# Reading a minibinder's interface with a murein L,D-transpeptidase

One loop arginine stands out on the target, a murein L,D-transpeptidase from Verrucomicrobiae: acidic, aromatic and backbone groups of the starting 86-residue minibinder all gather around it.

Target sequence, possibly a single domain: MARNSPTPSATGKKLPVSSRSKAASKRVAPLLKPELEKLGLKIGDPIFIRIFKEESELEVFLQGENDTTYTHFKTYKICKWSGKLGPKLKEGDGQSPEGFYFVTPGRMNPNSRFHLSFDLGYPNAYDEYHGRTGSFLMVHGACVSIGCYAMTDPLIEEIYTLAAAALTNNQKFFRVHSFPFRMTDARMNEEADKKAKWLEFWANLKEGYDYFEMMNQPPNVKLEAGKYVFGNP

Starting binder: MKLTLNQKERVLFKIMAAVFAKISEEERIEMKKFFFEQELKYSGELTEEEMKEYLKELKEYVEKMIKENGLEDDEKIKELLEELER

Modelled complex:
């Protein structure tokens, strides 16, 4: 009946590299390096990503060499995402997903028709437990979406370069946590007052959101009894 | 100035998204399947000849979906089709 979250694959497959991804790296690395150095960070540091649908923002965090916590590097505007607030439930529904995802080297695509992309891995174990369906939910270039998160070509070049470098530098996978909005207490109270359809689901997401806000480390995420459960990584 | 082949691809993506928003869930599933097959067939850097073939396939598919779903008079789709021909 229920499926556990899959452990990230320790496949022997290397991170794919293309002339396109190499060119993108050459274009953006000189721009990224000084910004990163101001924060004590570098290309290749472990990466973590958060997405906020209502704000249309994607946040990149990196973990400095001697740090246990993650530091906010940059917030990128999402050019286009699809549907409304609430989870993706099934293939064809036009919804961009909400939940806790991760990206392995095999999910990176440096040859996409959308320039550069990576697949979030929807459906995760939670989505599957709840009978949710879908495929190819990505973060990518261009500015069109039928469920993915489109960043434009220039912005995906920066994000992809940072993610690929982290994976090359011994990060086995990176986490991408997608939320309907910034999950403040005030905003959750507004949704409770409106008796929002997804309030229980969002309360569960908020536990993971709050973990990162408090710890500055992304939580380990498991599925137990149909709910996301969060713990120390 | 005429659109480059890459610009034509981007306009065709906009048309596909506009059509996707207006068709049934069964047709949306088929459209995503078509799109996935195109990603596999036309992966990476394409020659000019490959790009023209790819764009022709996208355009033919989009026109078929527009006709089958009676979307010829949709204002947004008409605007995008006009943009495609610039």

That arginine is target R113, which pairs with binder E9 and lies against binder F13, E39, L46 and Y54. Every structure and binding outcome here is computed, not measured.

Each design makes swaps in the parent, the best binder so far. Residues belong to the binder unless marked as the target's.

## Design 1

Loop residue S43 grazes target N111. Does S43L leave predicted binding better or worse than the parent's?

Result: Far worse, so the parent stays. The binder cannot be placed reliably. Leucine may suit this polar spot poorly.

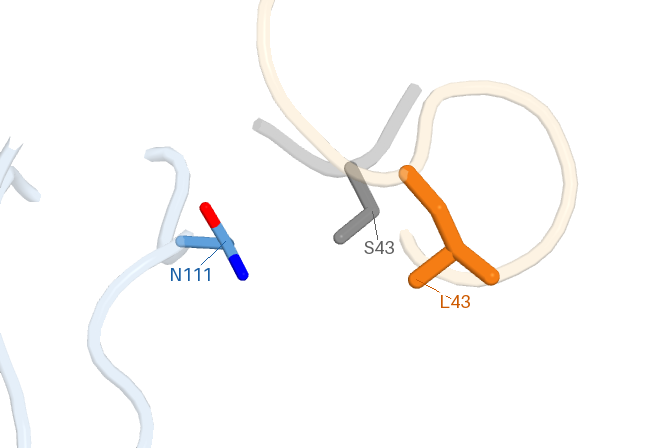
S43L is laid onto the parent's pose near target N111, with the old side chain gray, the new one orange and the target blue. These views use one predicted model apiece and draw its polar contacts as dashes; some don't hold up in repeat predictions, and the text doesn't count them.

## Design 2

On helix 2, E25 forms a salt bridge with target K90, while loop residue L46 rests against target R113. Is predicted binding better after E25Q and L46T, or not?

Result: It is worse, and both swaps are dropped. Q25 still touches target K90 and hydrogen-bonds to the backbone of target E91, but the salt bridge is gone. T46 only brushes target R113, and Y42 and G44 lose their backbone hydrogen bonds to the target. Either swap could be responsible.

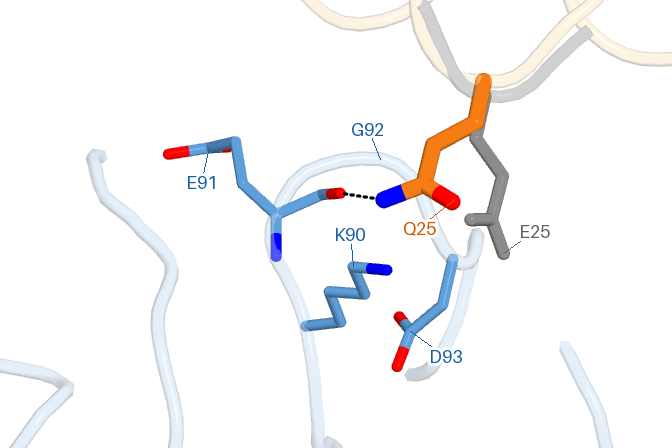
E25Q is shown with target K90, E91, G92 and D93.

## Design 3

E9 on helix 1 pairs with target R113, and F35 on helix 2 contacts target F114. Does the E9S, F35I variant enhance predicted binding?

Result: No, it reduces it sharply, and the parent stands. No dependable complex emerges. Serine cannot supply the salt bridge, but its effect is not separated from that of F35I.

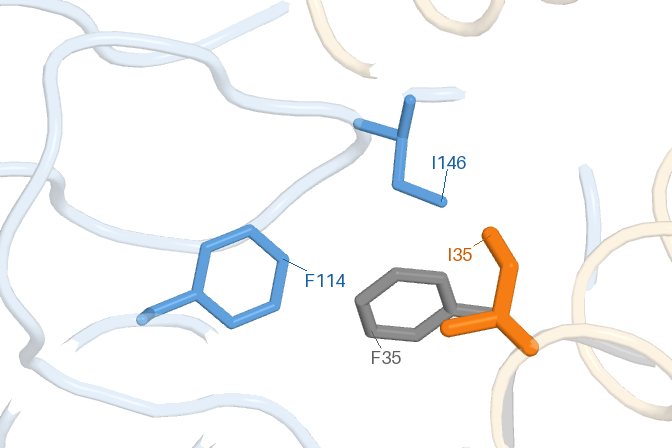
F35I is overlaid on the parent's pose beside target F114 and I146.

## Design 4

F20 on helix 1 covers target G92, G94 and I146, F35 meets target F114, and S43 skims target N111. How does predicted affinity change with F20I, F35K and S43A?

Result: It falls steeply, and nothing is kept. The binder's position becomes uncertain. Losing a flat ring over the glycines, or putting charge beside a phenylalanine, might contribute.

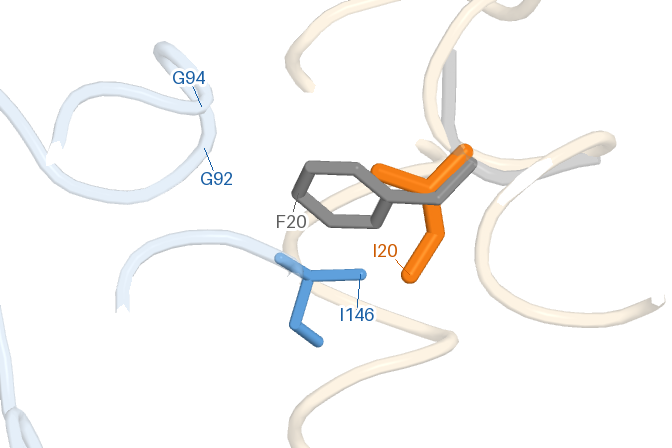
F20I appears on the parent's pose with target G92, G94 and I146.

## Design 5

N6 on helix 1 has no steady partner, while the backbone of loop residue G44 hydrogen-bonds to target N111 and R113. Do N6Y and G44I leave predicted binding better or worse?

Result: Better, and this becomes the parent. Y6 hydrogen-bonds to target D153. I44 only grazes target N111 and R113, but E39 and S43 gain hydrogen bonds to target N109. Tyrosine's longer reach, the rearranged loop contacts or both may explain the gain.

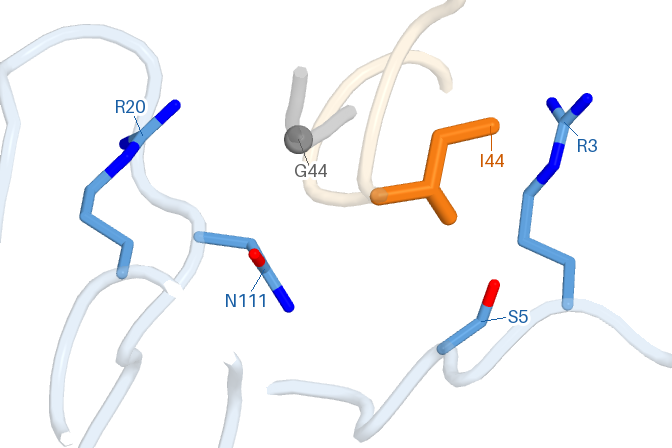
G44I is shown with target R3, S5, R20 and N111.

## Design 6

K14 on helix 1 brushes target V144. On helix 2, I29 contacts target E91, and E39 hydrogen-bonds to target N109, S112 and the R113 backbone. Is predicted binding better after K14Y, I29H and E39M?

Result: No, it is far worse, so the parent remains. The complex has no convincing arrangement. Methionine cannot reproduce E39's hydrogen bonds, a plausible cause, though the other swaps may share the blame.

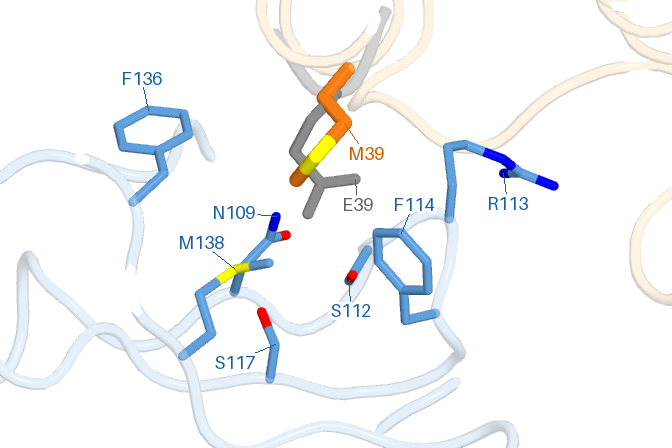
E39M is set on the parent's pose near target N109, S112, R113 and F136.

## Design 7

In the loop, I44 lightly touches target N111 and R113. Does I44A enhance predicted binding?

Result: No, it reduces it, and the parent stays. A44 makes similarly light contact. E45 regains a salt bridge with target R20, but Y42 loses its packing against target R113, as does S43 against target N111. In this parent, the smaller side chain may leave its neighbours less well seated.

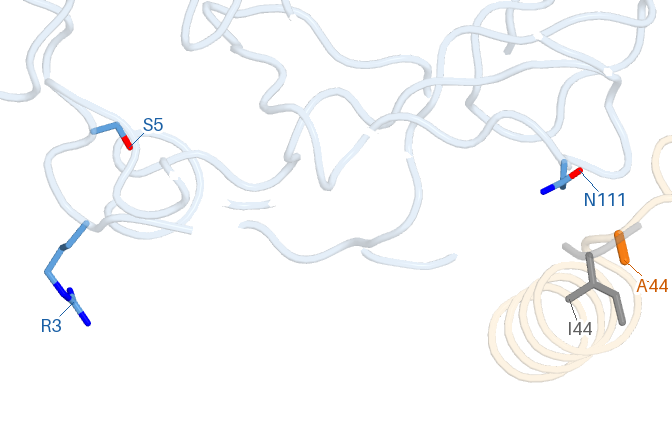
I44A is shown with target R3, S5 and N111.

## Design 8

Y6 hydrogen-bonds to target D153, loop residue I23 has no lasting target contact, and E39 bonds to target N109, S112 and R113. What happens to predicted affinity with Y6E, I23A and E39H?

Result: It drops greatly, and the swaps are discarded. No trustworthy placement is found. E6 might repel target D153, and histidine may fit E39's polar site badly, but neither effect is isolated.

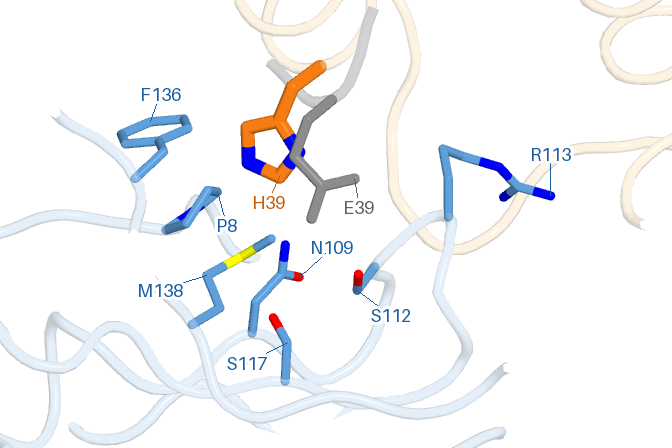
E39H is laid onto the parent's pose near target N109, S112, R113 and F136.

## Design 9

S43 now hydrogen-bonds to target N109 and leans on target N111. Does S43N leave predicted binding better or worse?

Result: Neither; it looks about equal, and the parent is retained. N43 keeps the bond to target N109, while E39 loses its own. Another small polar side chain apparently serves about as well.

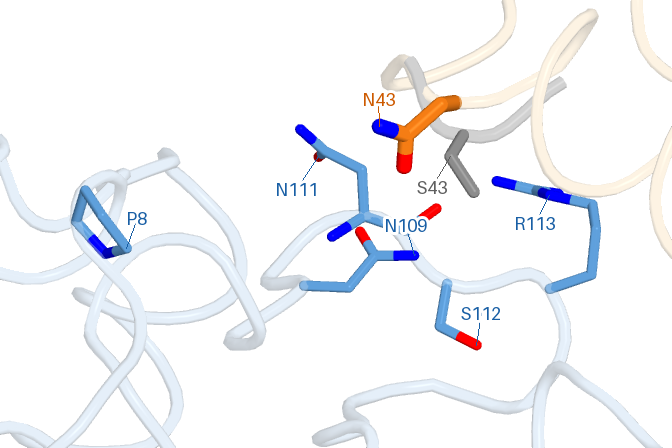
S43N is shown with target N109, N111, S112 and R113.

## Design 10

K32 on helix 2 forms a salt bridge with target E91, bonds to the backbone of target S135 and touches target I146, with positively charged target K88 close by. Is predicted binding better after K32Q, or not?

Result: It is worse, so K32 stays. Q32 keeps only the contact with target I146, and Y6 switches from target D153 to target H115. Lysine's polar interactions probably outweigh the nearby repulsion.

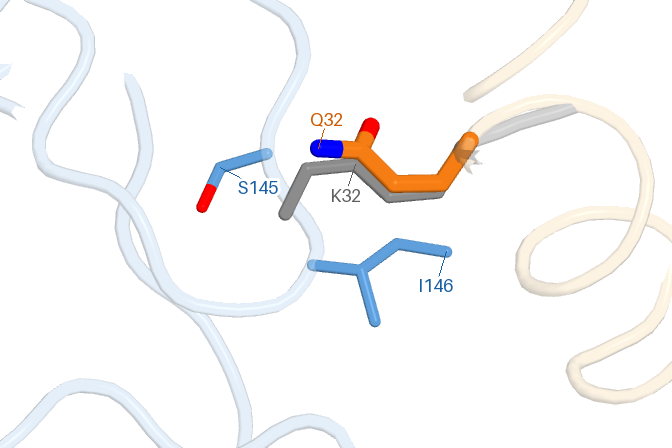
K32Q is shown near target S145 and I146, with the parent laid onto the new pose.

## Design 11

Along helix 2, I29 meets target E91, F35 lies against target F114 and I146, and E39 bonds to target N109, S112 and R113. Does the I29L, F35K, E39R variant enhance predicted binding?

Result: No, it reduces it severely, and the parent holds. The binder finds no reliable position. New positive charges near target R113 and the hydrophobic patch are reasonable suspects, though no swap can be singled out.

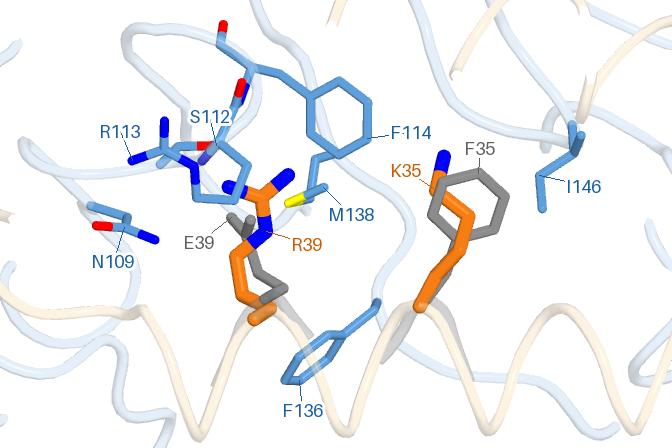
E39R and F35K are overlaid on the parent's pose near target N109, S112, R113, F114 and I146.

## Design 12

F20 covers target G92, G94 and I146, I44 skims target N111 and R113, and Y54 on helix 3 rests on target R113. How does predicted affinity respond to F20W, I44M and Y54R?

Result: It falls a long way, and none of the swaps is kept. The pose is too uncertain to read. Tryptophan might crowd the glycine loop, or R54 might repel target R113.

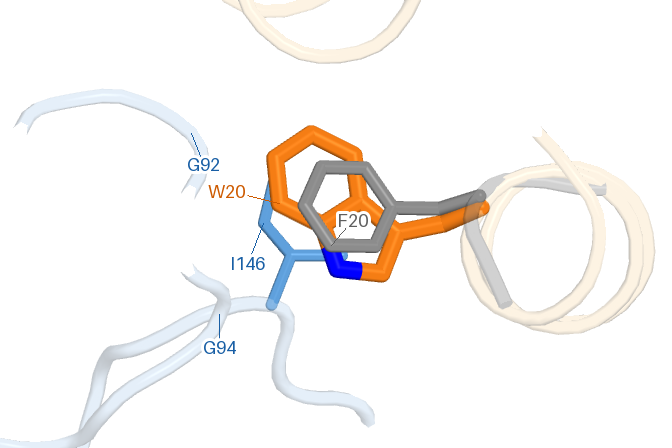
F20W appears on the parent's pose with target G92, G94 and I146.

## Design 13

I29 contacts target E91, S43 engages target N109 and N111, and I44 grazes target N111 and R113. Do I29V, S43N and I44A leave predicted binding better or worse?

Result: Better, and all three enter the parent. V29 still meets target E91, N43 rests on target N111, and the A44 backbone hydrogen-bonds to target R113. E45 pairs with target R20, and L46 returns to target R113. Alone, S43N is neutral and I44A is worse, so the gain presumably comes from I29V or from the combination.

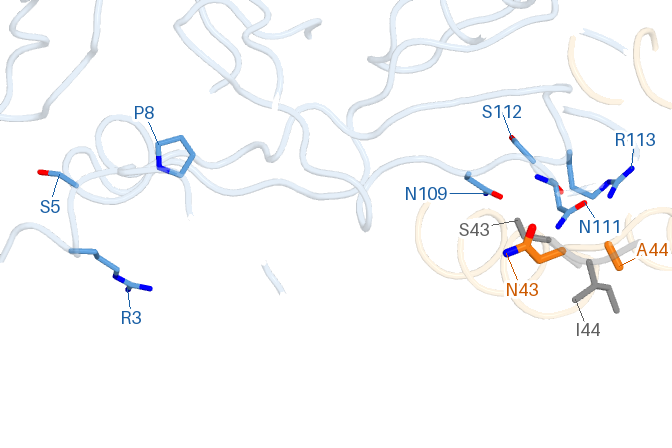
S43N and I44A are shown with target N109, N111, S112 and R113.

## Design 14

In this parent, F35 on helix 2 no longer touches the target steadily. Is predicted binding better after F35M?

Result: Better, yes, and M35 is carried forward. It just brushes target F114. A flexible hydrophobic chain may settle here more easily than a rigid ring, though so light a contact is thin evidence.

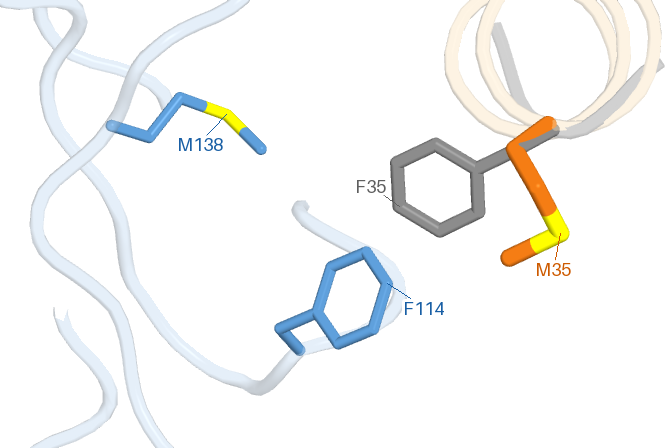
F35M is shown with target F114 and M138.

## Design 15

F13 on helix 1 nestles against target R113, F114 and V144. On helix 2, F36 contacts target F136, while L40 has no steady partner. Does the F13L, F36K, L40I variant enhance predicted binding?

Result: No, it reduces it greatly, and the parent stays. The binder adopts a different pose, with L13 grazing target Y211, M214 and N232, and neither K36 nor I40 in steady contact. The lost aromatic rings may have helped locate it.

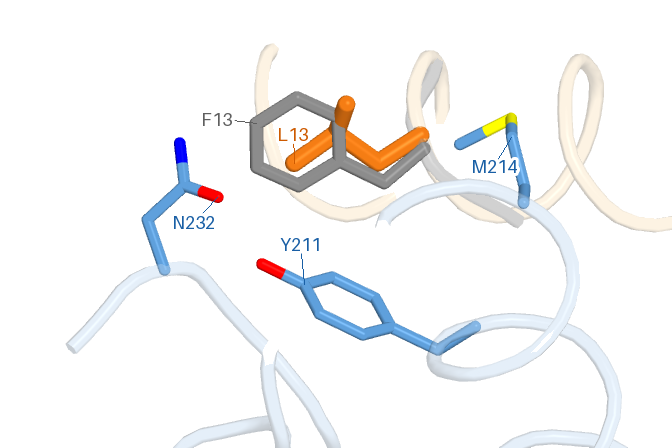
F13L is shown near target Y211, M214 and N232, with the parent laid onto the new pose.

## Design 16

K76 on helix 4 makes no sustained contact with the target. How does K76E change predicted affinity?

Result: It rises, giving a new parent. E76 has no steady target contact either, although K32 gains packing against target E91. The contacts do not clearly explain the improvement.

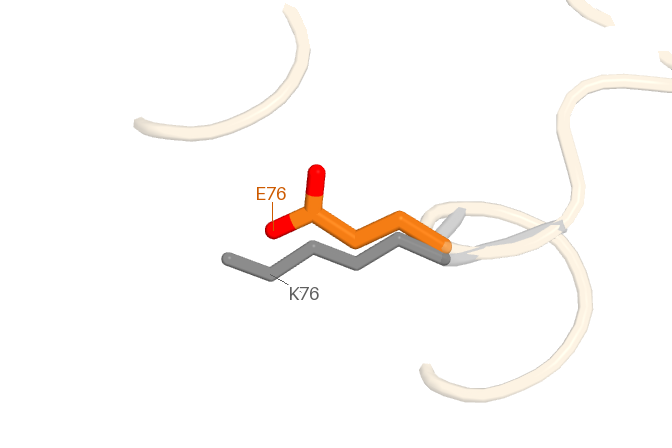
K76E is shown with no target residue near enough to draw.

## Design 17

E63 on helix 3 has no steady partner on the target. Does E63L leave predicted binding better or worse?

Result: Neither; it is about level, so E63 stays. L63 also lacks steady target contact, which probably explains the indifference.

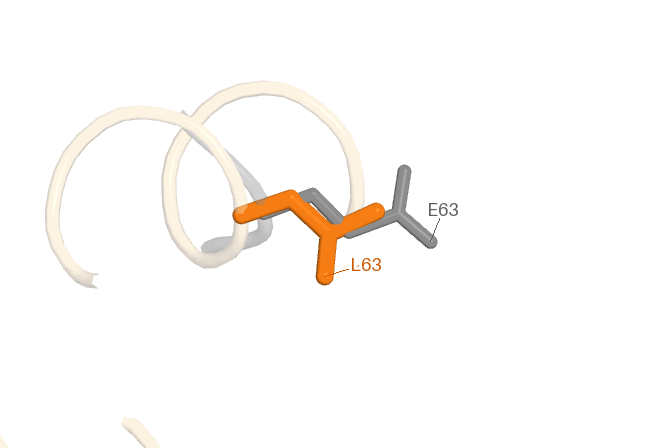
E63L is shown without target residues, as none lies close by.

## The best design

Design 16 is the best overall, with predicted binding far better than the start's and a confidently modelled interface. It carries N6Y, I29V, F35M, S43N, G44A and K76E.

Final binder: MKLTLYQKERVLFKIMAAVFAKISEEERVEMKKFMFEQELKYNAELTEEEMKEYLKELKEYVEKMIKENGLEDDEEIKELLEELER

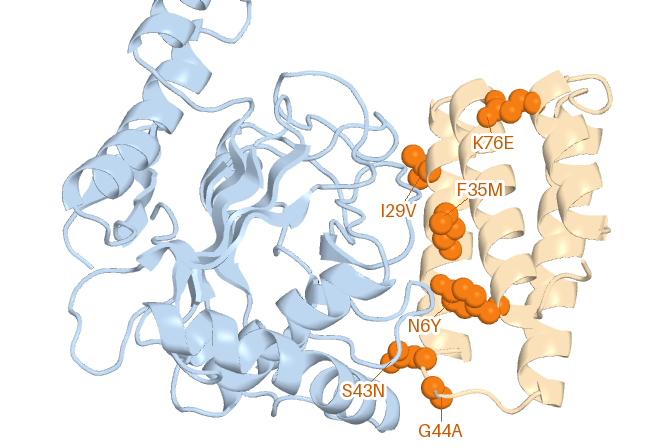
The whole final complex shows the target in pale blue, the binder in pale orange and the changed side chains as orange spheres.

## What this target wants from a binder

The predictions favor surrounding target R113 with acidic E9, aromatic F13 and Y54, hydrophobic L46 and backbone hydrogen bonds from Y42 and A44. Alongside, they favor glutamate at 39, bonding to target N109 and S112, and serine or asparagine at 43. The preference at 44 depends on the accompanying swaps.

Hydrophobic contact comes from F20 over the target's glycine loop, F36 on target F136 and flexible M35, which meets target I146 in the best model. Charges pair E25 with target K90, K32 with target E91 and E45 with target R20, while R10 and Y6 engage target D153.

Single swaps argue against leucine at 43 and glutamine at 32. Less certainly, because the swaps come in groups, the predictions also disfavor removing the acids at 9, 25 and 39, replacing the phenylalanines at 13, 20 and 36, and placing positive charge at 35, 39 or 54.